# Side-chain replacements in a minibinder against a Nocardia recombinase family protein

The binder covers an exposed strand of a Nocardia recombinase family protein, the loop that follows it, and the end of a nearby helix. The starting design, a 93-residue minibinder, meets this surface mainly with its first helix and first strand. All structures and binding effects here are computed, not measured.

Target sequence: MRRRPAAVGYLRRDVSGARQQWDEVLIRSLAQRFGYDLSKTVVFGAETEDTVGRLMNVARRLGTDAVIVPSAAHFDGDVPGELVQVCDVITVAPEYTYARRPSSPFADEVQGPRPA

Starting binder sequence: MLTAADLLRIAKTLAYANAERILRLRRRRGGDDDDDIFVRVSPRPTDDGIVFDVTFFSRRLRRRGRLEIRFIRRDGEYYIESVEIEAELLRLR

Computed backbone of the complex, before any changes:
Amino acid sequence: MRRRPAAVGYLRRDVSGARQQWDEVLIRSLAQRFGYDLSKTVVFGAETEDTVGRLMNVARRLGTDAVIVPSAAHFDGDVPGELVQVCDVITVAPEYTYARRPSSPFADEVQGPRPA
Amino acid sequence: MLTAADLLRIAKTLAYANAERILRLRRRRGGDDDDDIFVRVSPRPTDDGIVFDVTFFSRRLRRRGRLEIRFIRRDGEYYIESVEIEAELLRLR
């Protein structure tokens, strides 16, 4: 069985505004088109402190390969480098992937004995 | 069946592997120079495959480059058709 790469959606309610439901659809649509397993979308409000740090913790806990956001506006216009060190960050509009540096080209070869 | 995410993983590996050479970064022990490289990738479907438009840059060296990684689909499988490389200076005020 092949493991699909894992994704978490992210948006700020105050940035999406009236478009929040549409932004959530866009996140799901991108995940499906790219072949990610989207587990949930994290929604923070304007009062949330350290949104990047909290998002990094969610990404680590869930083993997330990519965070999908509607746009860089949800990071105040600048995708945080510290988040990209944890996982890829994908914006929907414009469609960009801010790519995490791969740890090894042989990462999927890490293995021990495999029972059938 | 390969997904866009699968091809993206290959493309970003190629992008980082080439970025040091393109930006004229020295290979050093450890990851200091590696942490200075930032990569952004944009996929673009084509009639017979997919193209990844890559921008990379080094903030410390104030230099950037582009590369294009073209995949062509033949008989249900993807092959790298070309990797085209272009570098330019990133200028800051």
């Amino acid at each position: 069985m092949r493991r699909r790469p894992a994704a978490v959606g992210y948006l700020r309610r105050d940035v999406s505004g009236a478009r929040q439901q549409w932004d959530e659809v866009l996140i799901r649509s991108l995940a499906q088109r790219f072949g990610y397993d989207l587990s949930k979308t994290v929604v923070f409000g304007a009062e949330t402190e350290d949104t990047v740090g909290r998002l990094m913790n969610v990404a680590r806990r869930l083993g997330t390969d990519a965070v999908i956001v509607p746009s860089a506006a949800h990071f105040d216009g600048d995708v945080p480098g510290e988040l990209v060190q944890v996982c890829d960050v994908i914006t929907v509009a414009p469609e960009y992937t801010y790519a995490r540096r791969p740890s090894s080209p042989f990462a999927d070869e890490v293995q021990g004995p495999r029972p059938a | 069946m390969l997904t866009a995410a699968d091809l993206l993983r290959i493309a970003k590996t190629l992008a980082y592997a080439n970025a040091e050479r393109i930006l004229r970064l020295r290979r050093r022990r450890g990851g200091d120079d590696d942490d200075d490289i930032f990569v952004r990738v944009s996929p673009r479907p084509t009639d017979d495959g997919i193209v990844f438009d890559v921008t990379f840059f080094s903030r410390r060296l104030r230099r950037r480059g582009r590369l294009e990684i073209r995949f062509i689909r033949r008989d249900g499988e993807y092959y790298i058709e070309s990797v085209e490389i272009e570098a330019e200076l990133l200028r800051l005020r």

Each candidate is made from the best design so far, and replacements are always in the binder.

## T to R at position 13

T13, in the first helix, only grazes target P102 and P105. The modelled interface after this replacement is plausibly more stable, and R13 is carried forward. Arginine rests against P102, probably because its longer chain spans a gap that threonine cannot.

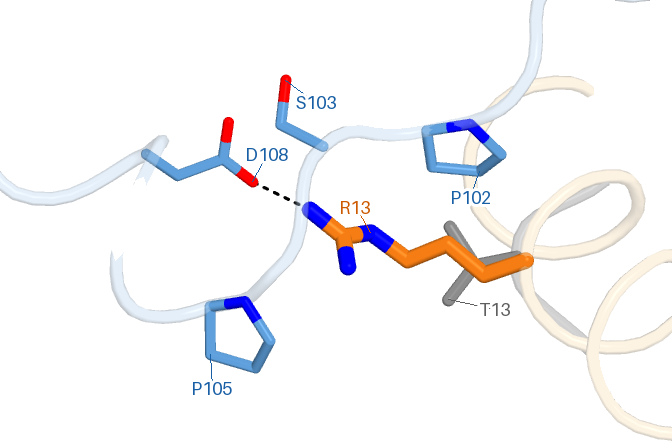
T to R at position 13, with the old side chain gray, the new one orange, and target P102, S103, P105 and D108 blue. In every panel, a dashed line is a polar contact in that particular model; the text counts only contacts that most of the models share.

## Y to R at position 16

Y16, in the first helix, lies along target A99 through P102 and hydrogen-bonds to the A99 backbone. Introduce arginine and the prediction is a large decline in binding, so Y16 stays. R16 bonds to the target R100 backbone and touches P102, but the binder shifts, and its A4 and A5 lose their contacts around target F34. A flexible chain seems a poor substitute for the broad ring.

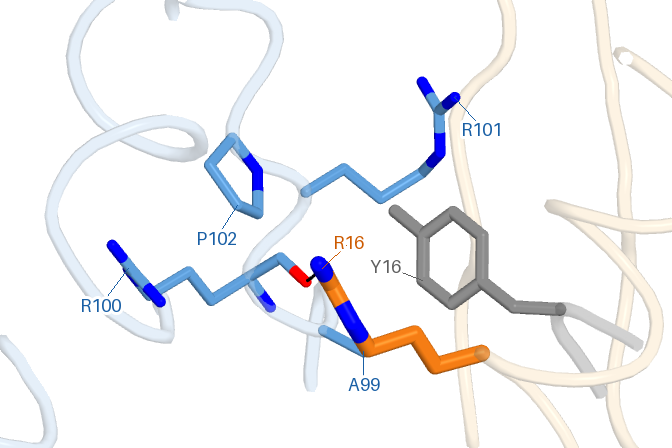
Y to R at position 16, beside target A99 through P102.

## K to L at position 12, V to D at 39, R to K at 40

In the helix, K12 forms a salt bridge with target D88. In the first strand, V39 pairs backbones with target A99, and R40 leans on target Y96 and Y98. The combination is predicted to be highly unfavorable for binding and is dropped. No reliable bound arrangement emerges. Losing the salt bridge and placing a charge against nonpolar A99 may both contribute.

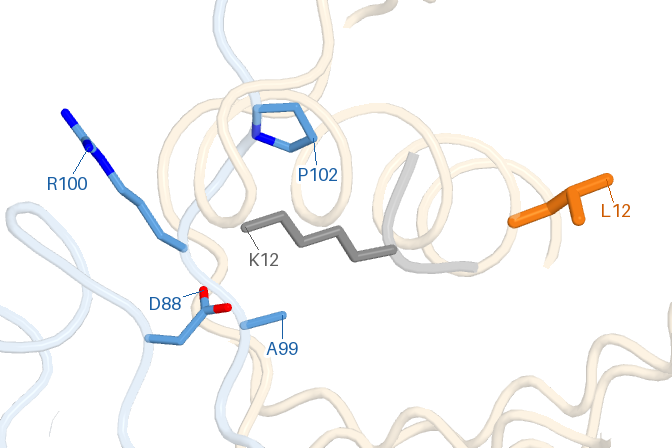
K to L at position 12, overlaid on the earlier pose near target D88 and A99.

## D to F at position 6, K to E at 12

Helix residues D6 and K12 form salt bridges with target R2 and D88, respectively. With these replacements in place, the target is predicted to be engaged worse than by the best design so far, and neither is kept. F6 still touches R2, while E12 brings a negative charge near D88. Repulsion is a plausible cause, though either lost bridge could matter.

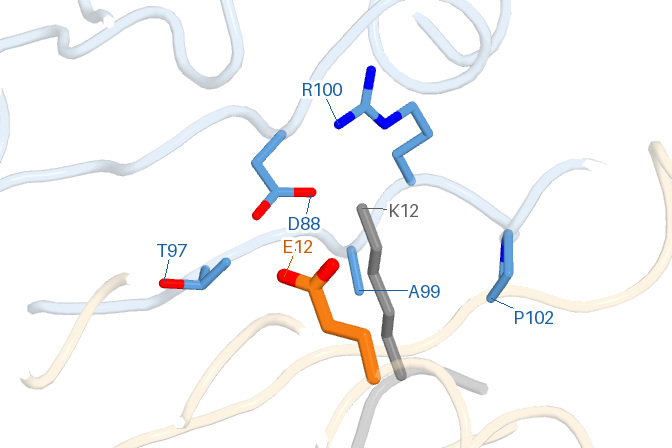
K to E at position 12, near target D88 and A99.

## A to R at position 5, F to P at 38, R to K at 40

A5, early in the helix, shares a backbone hydrogen bond with target F34 and touches Y36. In the strand, F38 brushes target G81, and R40 contacts target Y96 and Y98. The expected effect on the binder's hold: much looser, so the candidate is set aside. Its placement is uncertain. Arginine may crowd the alanine's site, and proline may distort the strand.

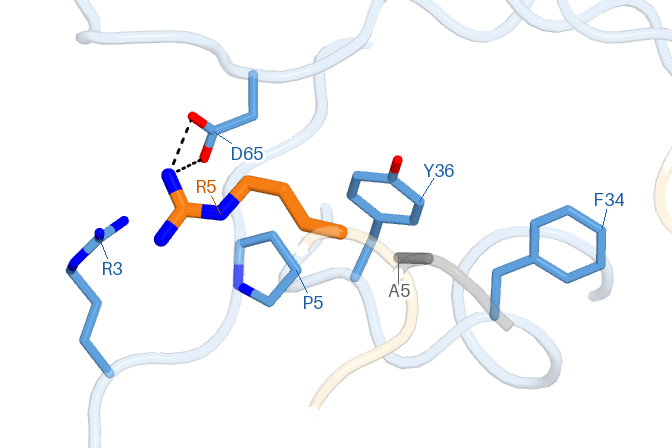
A to R at position 5, near target F34 and Y36.

## Y to R at position 16, I to M at 37

Y16 covers target A99 through P102, while strand residue I37 just reaches target R101. The computed interface after both replacements is plausibly far less stable, and neither is retained. The binder has no dependable placement. Arginine at 16 is already damaging alone, and methionine evidently does not rescue it.

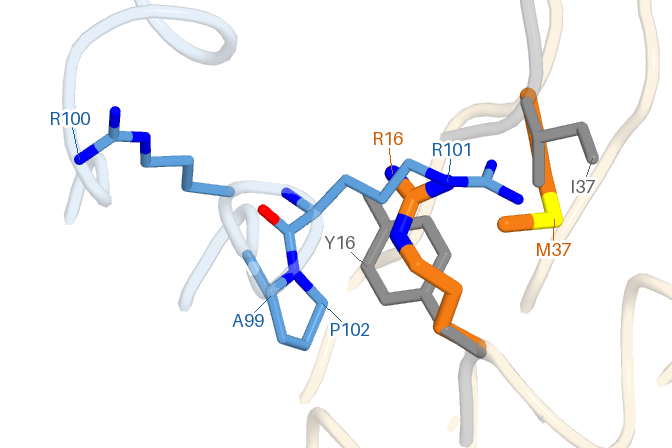
Y to R at position 16 and I to M at 37, overlaid on the earlier pose beside target A99 through P102.

## Y to H at position 16, V to F at 39, V to I at 41

Y16 and V39 both contact target A99, and strand residue V41 pairs backbones with target T97. Introduce these replacements and what you get is a steep predicted decline in binding, so all are discarded. The new contacts cannot be trusted. A smaller, more polar ring at 16 or crowding at 39 could be responsible.

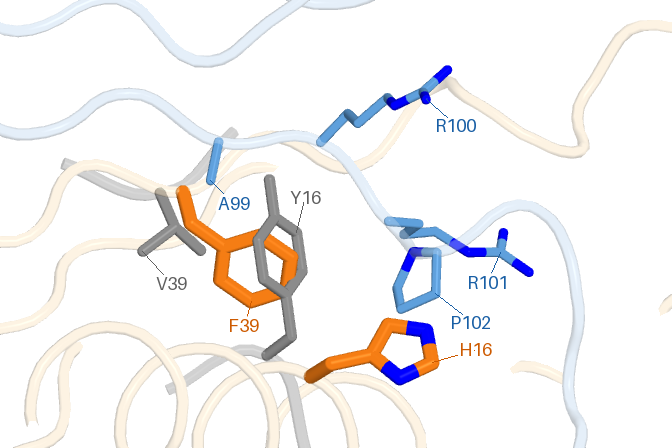
Y to H at position 16 and V to F at 39, with target A99 through P102.

## E to Y at position 20, R to S at 40

Helix residue E20 forms a salt bridge with target R101, and R40 lies against target Y96 and Y98. The pair is predicted to be about neutral for binding and is not adopted. Y20 hydrogen-bonds to R101, while S40 touches Y96 and bonds to the target T97 backbone. The binder shifts, exchanging contacts at target F34 and Y36 for others at R3 and P5, so gains may offset losses.

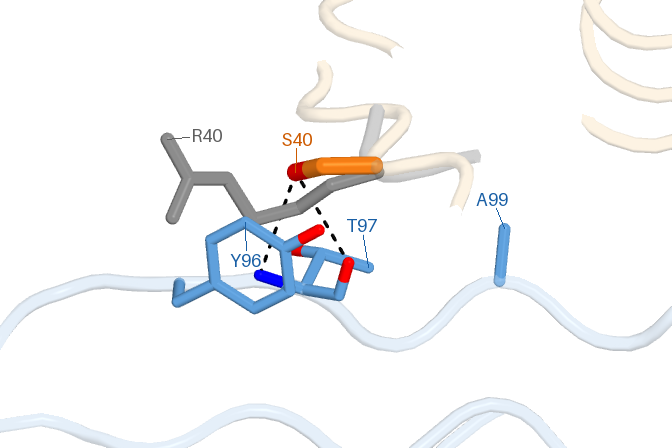
R to S at position 40, with the old binder overlaid on the new pose near target Y96, T97 and A99.

## P to N at position 43

P43, in the first strand, lightly touches target F34 and E95. With asparagine in place, modelled engagement is worse than for the best design so far, and proline stays. N43 makes similarly faint contacts, but binder S42 loses its hydrogen bond to the E95 backbone. Proline's rigidity may keep this stretch aligned.

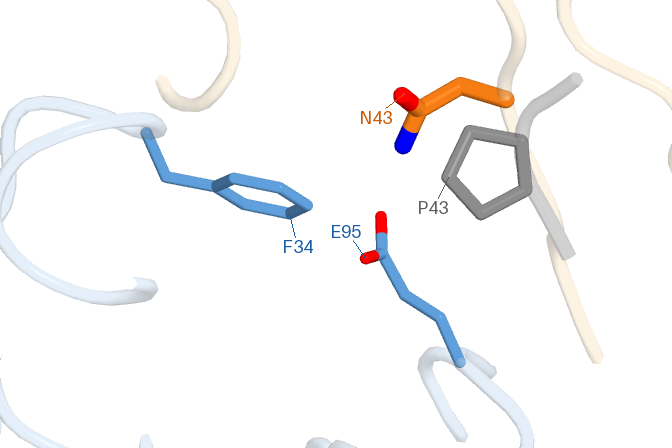
P to N at position 43, near target F34 and E95.

## Y to F at position 16, Y to W at 78

Y16 rests on target A99 through P102 and bonds to the A99 backbone, while Y78, in the fourth strand, has no lasting target contact. The predicted effect on the binder's hold: tighter, and both replacements are carried forward. F16 preserves the packing without the hydrogen bond, and W78 remains off the interface. The ring appears to matter more than the hydroxyl, though neither replacement can be credited alone.

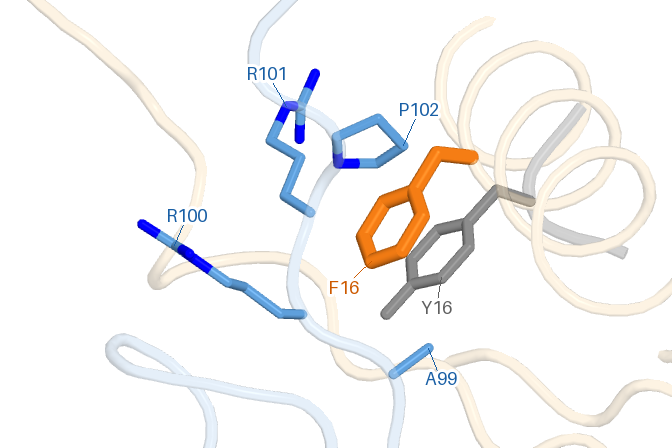
Y to F at position 16, against target A99 through P102.

## A to M at position 5, F to V at 16, I to V at 37

A5 sits against target F34 and Y36, F16 covers target A99 through P102, and I37 skims target R101. The modelled interface after these replacements is plausibly much less stable, so none is kept. No convincing complex forms in the prediction. Valine may be too short to replace the ring, and methionine too bulky for position 5.

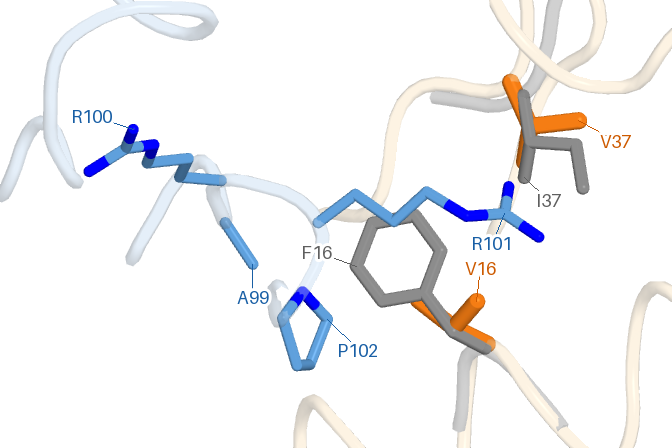
F to V at position 16 and I to V at 37, overlaid on the earlier pose beside target A99 through P102.

## T to F at position 3, V to R at 39, V to Y at 41

T3, in the opening loop, bonds to the target F34 backbone and touches G35. V39 and V41 pair with target A99 and T97. Introduce these replacements and computed binding declines sharply, so the candidate is dropped. Where it sits is unresolved. Larger side chains may obstruct strand pairing, and phenylalanine lacks threonine's hydrogen-bonding hydroxyl.

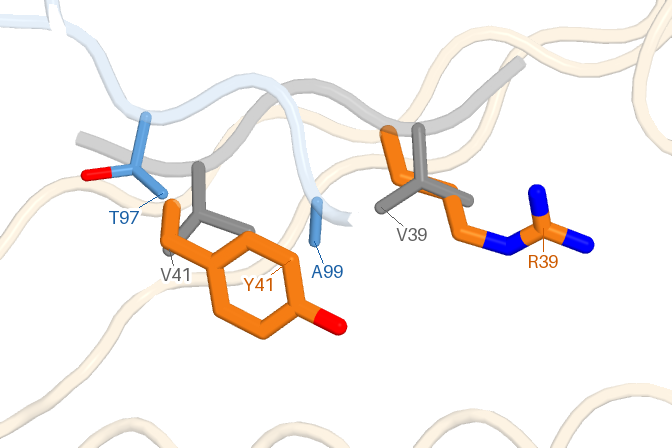
V to Y at position 41 and V to R at 39, with target T97 and A99.

## P to H at position 43

P43 now rests against target E95. Histidine is predicted to be unfavorable for binding and is not retained. H43 contacts target F34 instead, while binder D6, R13 and E20 lose polar links to target R2, S104 and R101, respectively. As with asparagine, losing proline's constraint may disturb contacts elsewhere.

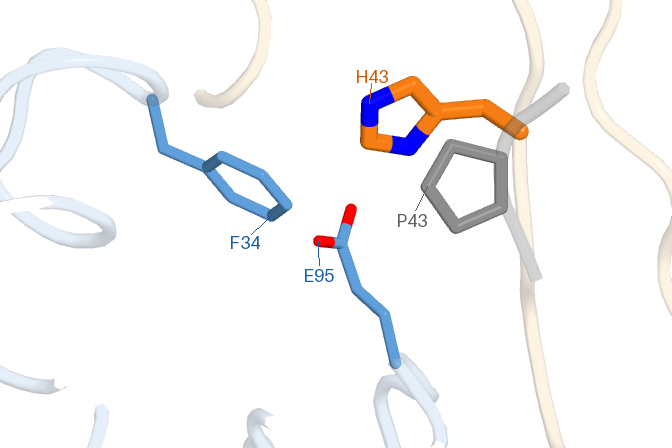
P to H at position 43, near target F34 and E95.

## A to I at position 4, V to I at 41, I to V at 80

Helix residue A4 touches target F34, V41 pairs with target T97, and I80, in the fourth strand, has no persistent contact. With these replacements in place, the target is predicted to be engaged better than by the best design so far, and all are carried forward. I4 and I41 keep the same partners, while V80 grazes target V110, Q111 and P113. Extra nonpolar bulk may improve the fit, but the individual contributions are unknown.

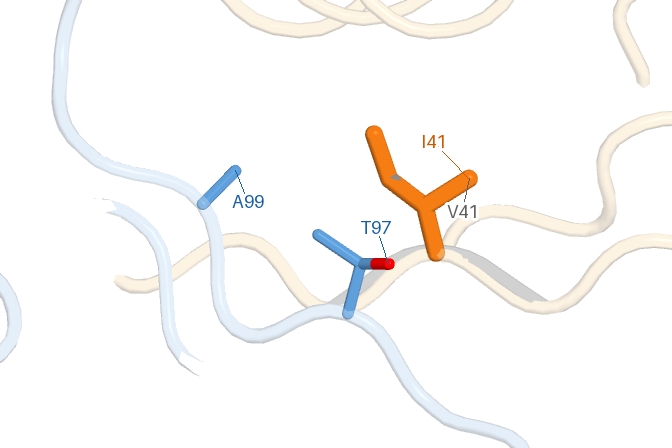
V to I at position 41, beside target T97 and A99.

## R to E at position 9

Helix residue R9 forms a salt bridge with target D108. The expected effect on the binder's hold: neither clearly tighter nor looser, so R9 stays. E9 loses the bridge and lies near the like-charged target D88. The contacts do not explain this tolerance.

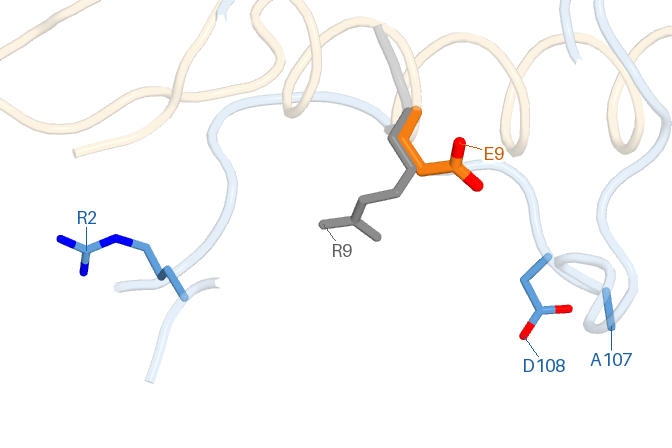
R to E at position 9, with target R2, A107 and D108.

## R to K at position 73

R73, in the third strand, makes no regular contact with the target. The computed interface after this replacement is plausibly as stable as before, and R73 stays. K73 is also off the interface and keeps the charge, which may explain the tolerance, although the binder shifts and its I4 gains a backbone hydrogen bond with target F34.

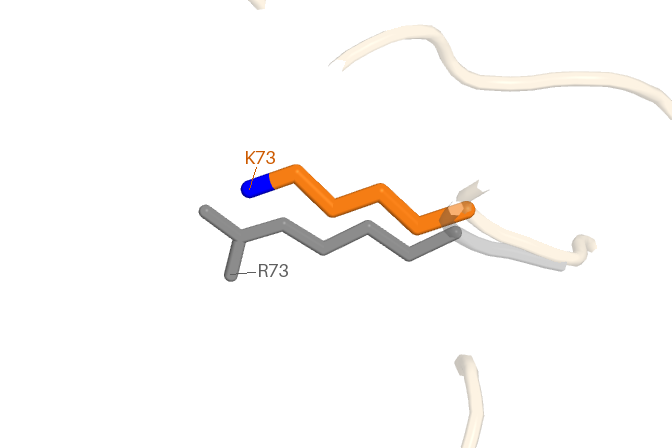
R to K at position 73, with no target residue close enough to draw.

## F to Y at position 38, E to D at 81, E to I at 86

F38 and loop residue E86 have no stable target contact, while E81, in the fourth strand, brushes target P113. The set is predicted to be roughly neutral for binding and is not adopted. Binder Y79 gains contact with target R114, but none of the new side chains engages the target consistently, probably explaining the unchanged result.

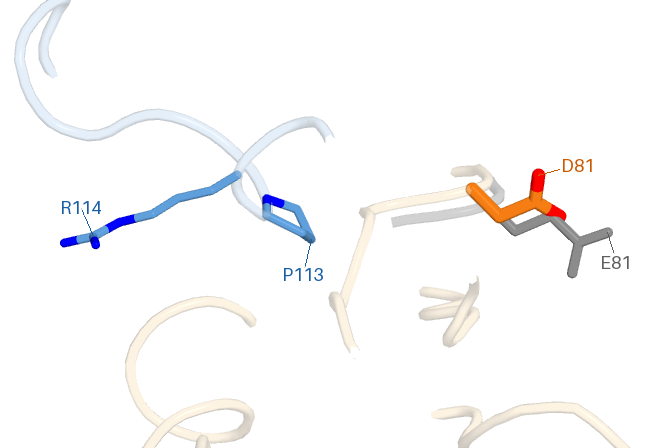
E to D at position 81, near target P113 and R114.

## The best design and what this target wants

The best design overall carries A to I at position 4, T to R at 13, Y to F at 16, V to I at 41, Y to W at 78 and I to V at 80. It is predicted to bind far better than the start, with a confidently modelled interface.

Final binder sequence: MLTIADLLRIAKRLAFANAERILRLRRRRGGDDDDDIFVRISPRPTDDGIVFDVTFFSRRLRRRGRLEIRFIRRDGEWYVESVEIEAELLRLR

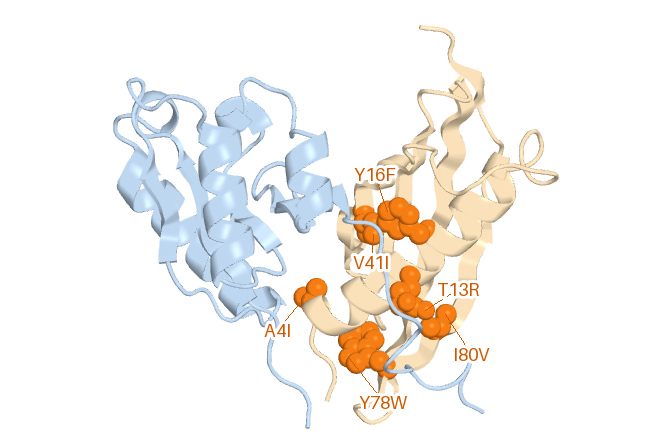
The final complex, with the target pale blue, the binder pale orange, and side chains that differ from the start as orange spheres.

Along the binder's helix, the predictions favor a six-membered aromatic ring at 16 over target A99 through P102, arginine at 13 against target P102, and probably a positive charge at 12 facing target D88. Around target F34, the favored design has threonine at 3, a nonpolar residue at 4 and small alanine at 5.

Along the binder's strand, they favor backbone pairing with target A99 and T97, using valine at 39 and valine or isoleucine at 41, followed by proline at 43. Positions 9, 20, 40 and 73 appear more tolerant.

The predictions argue against arginine at 16 and asparagine or histidine at 43. Less certainly, because these appear only in combinations, they disfavor long side chains at 5, an acid at 12, proline at 38, and charged or aromatic side chains at 39.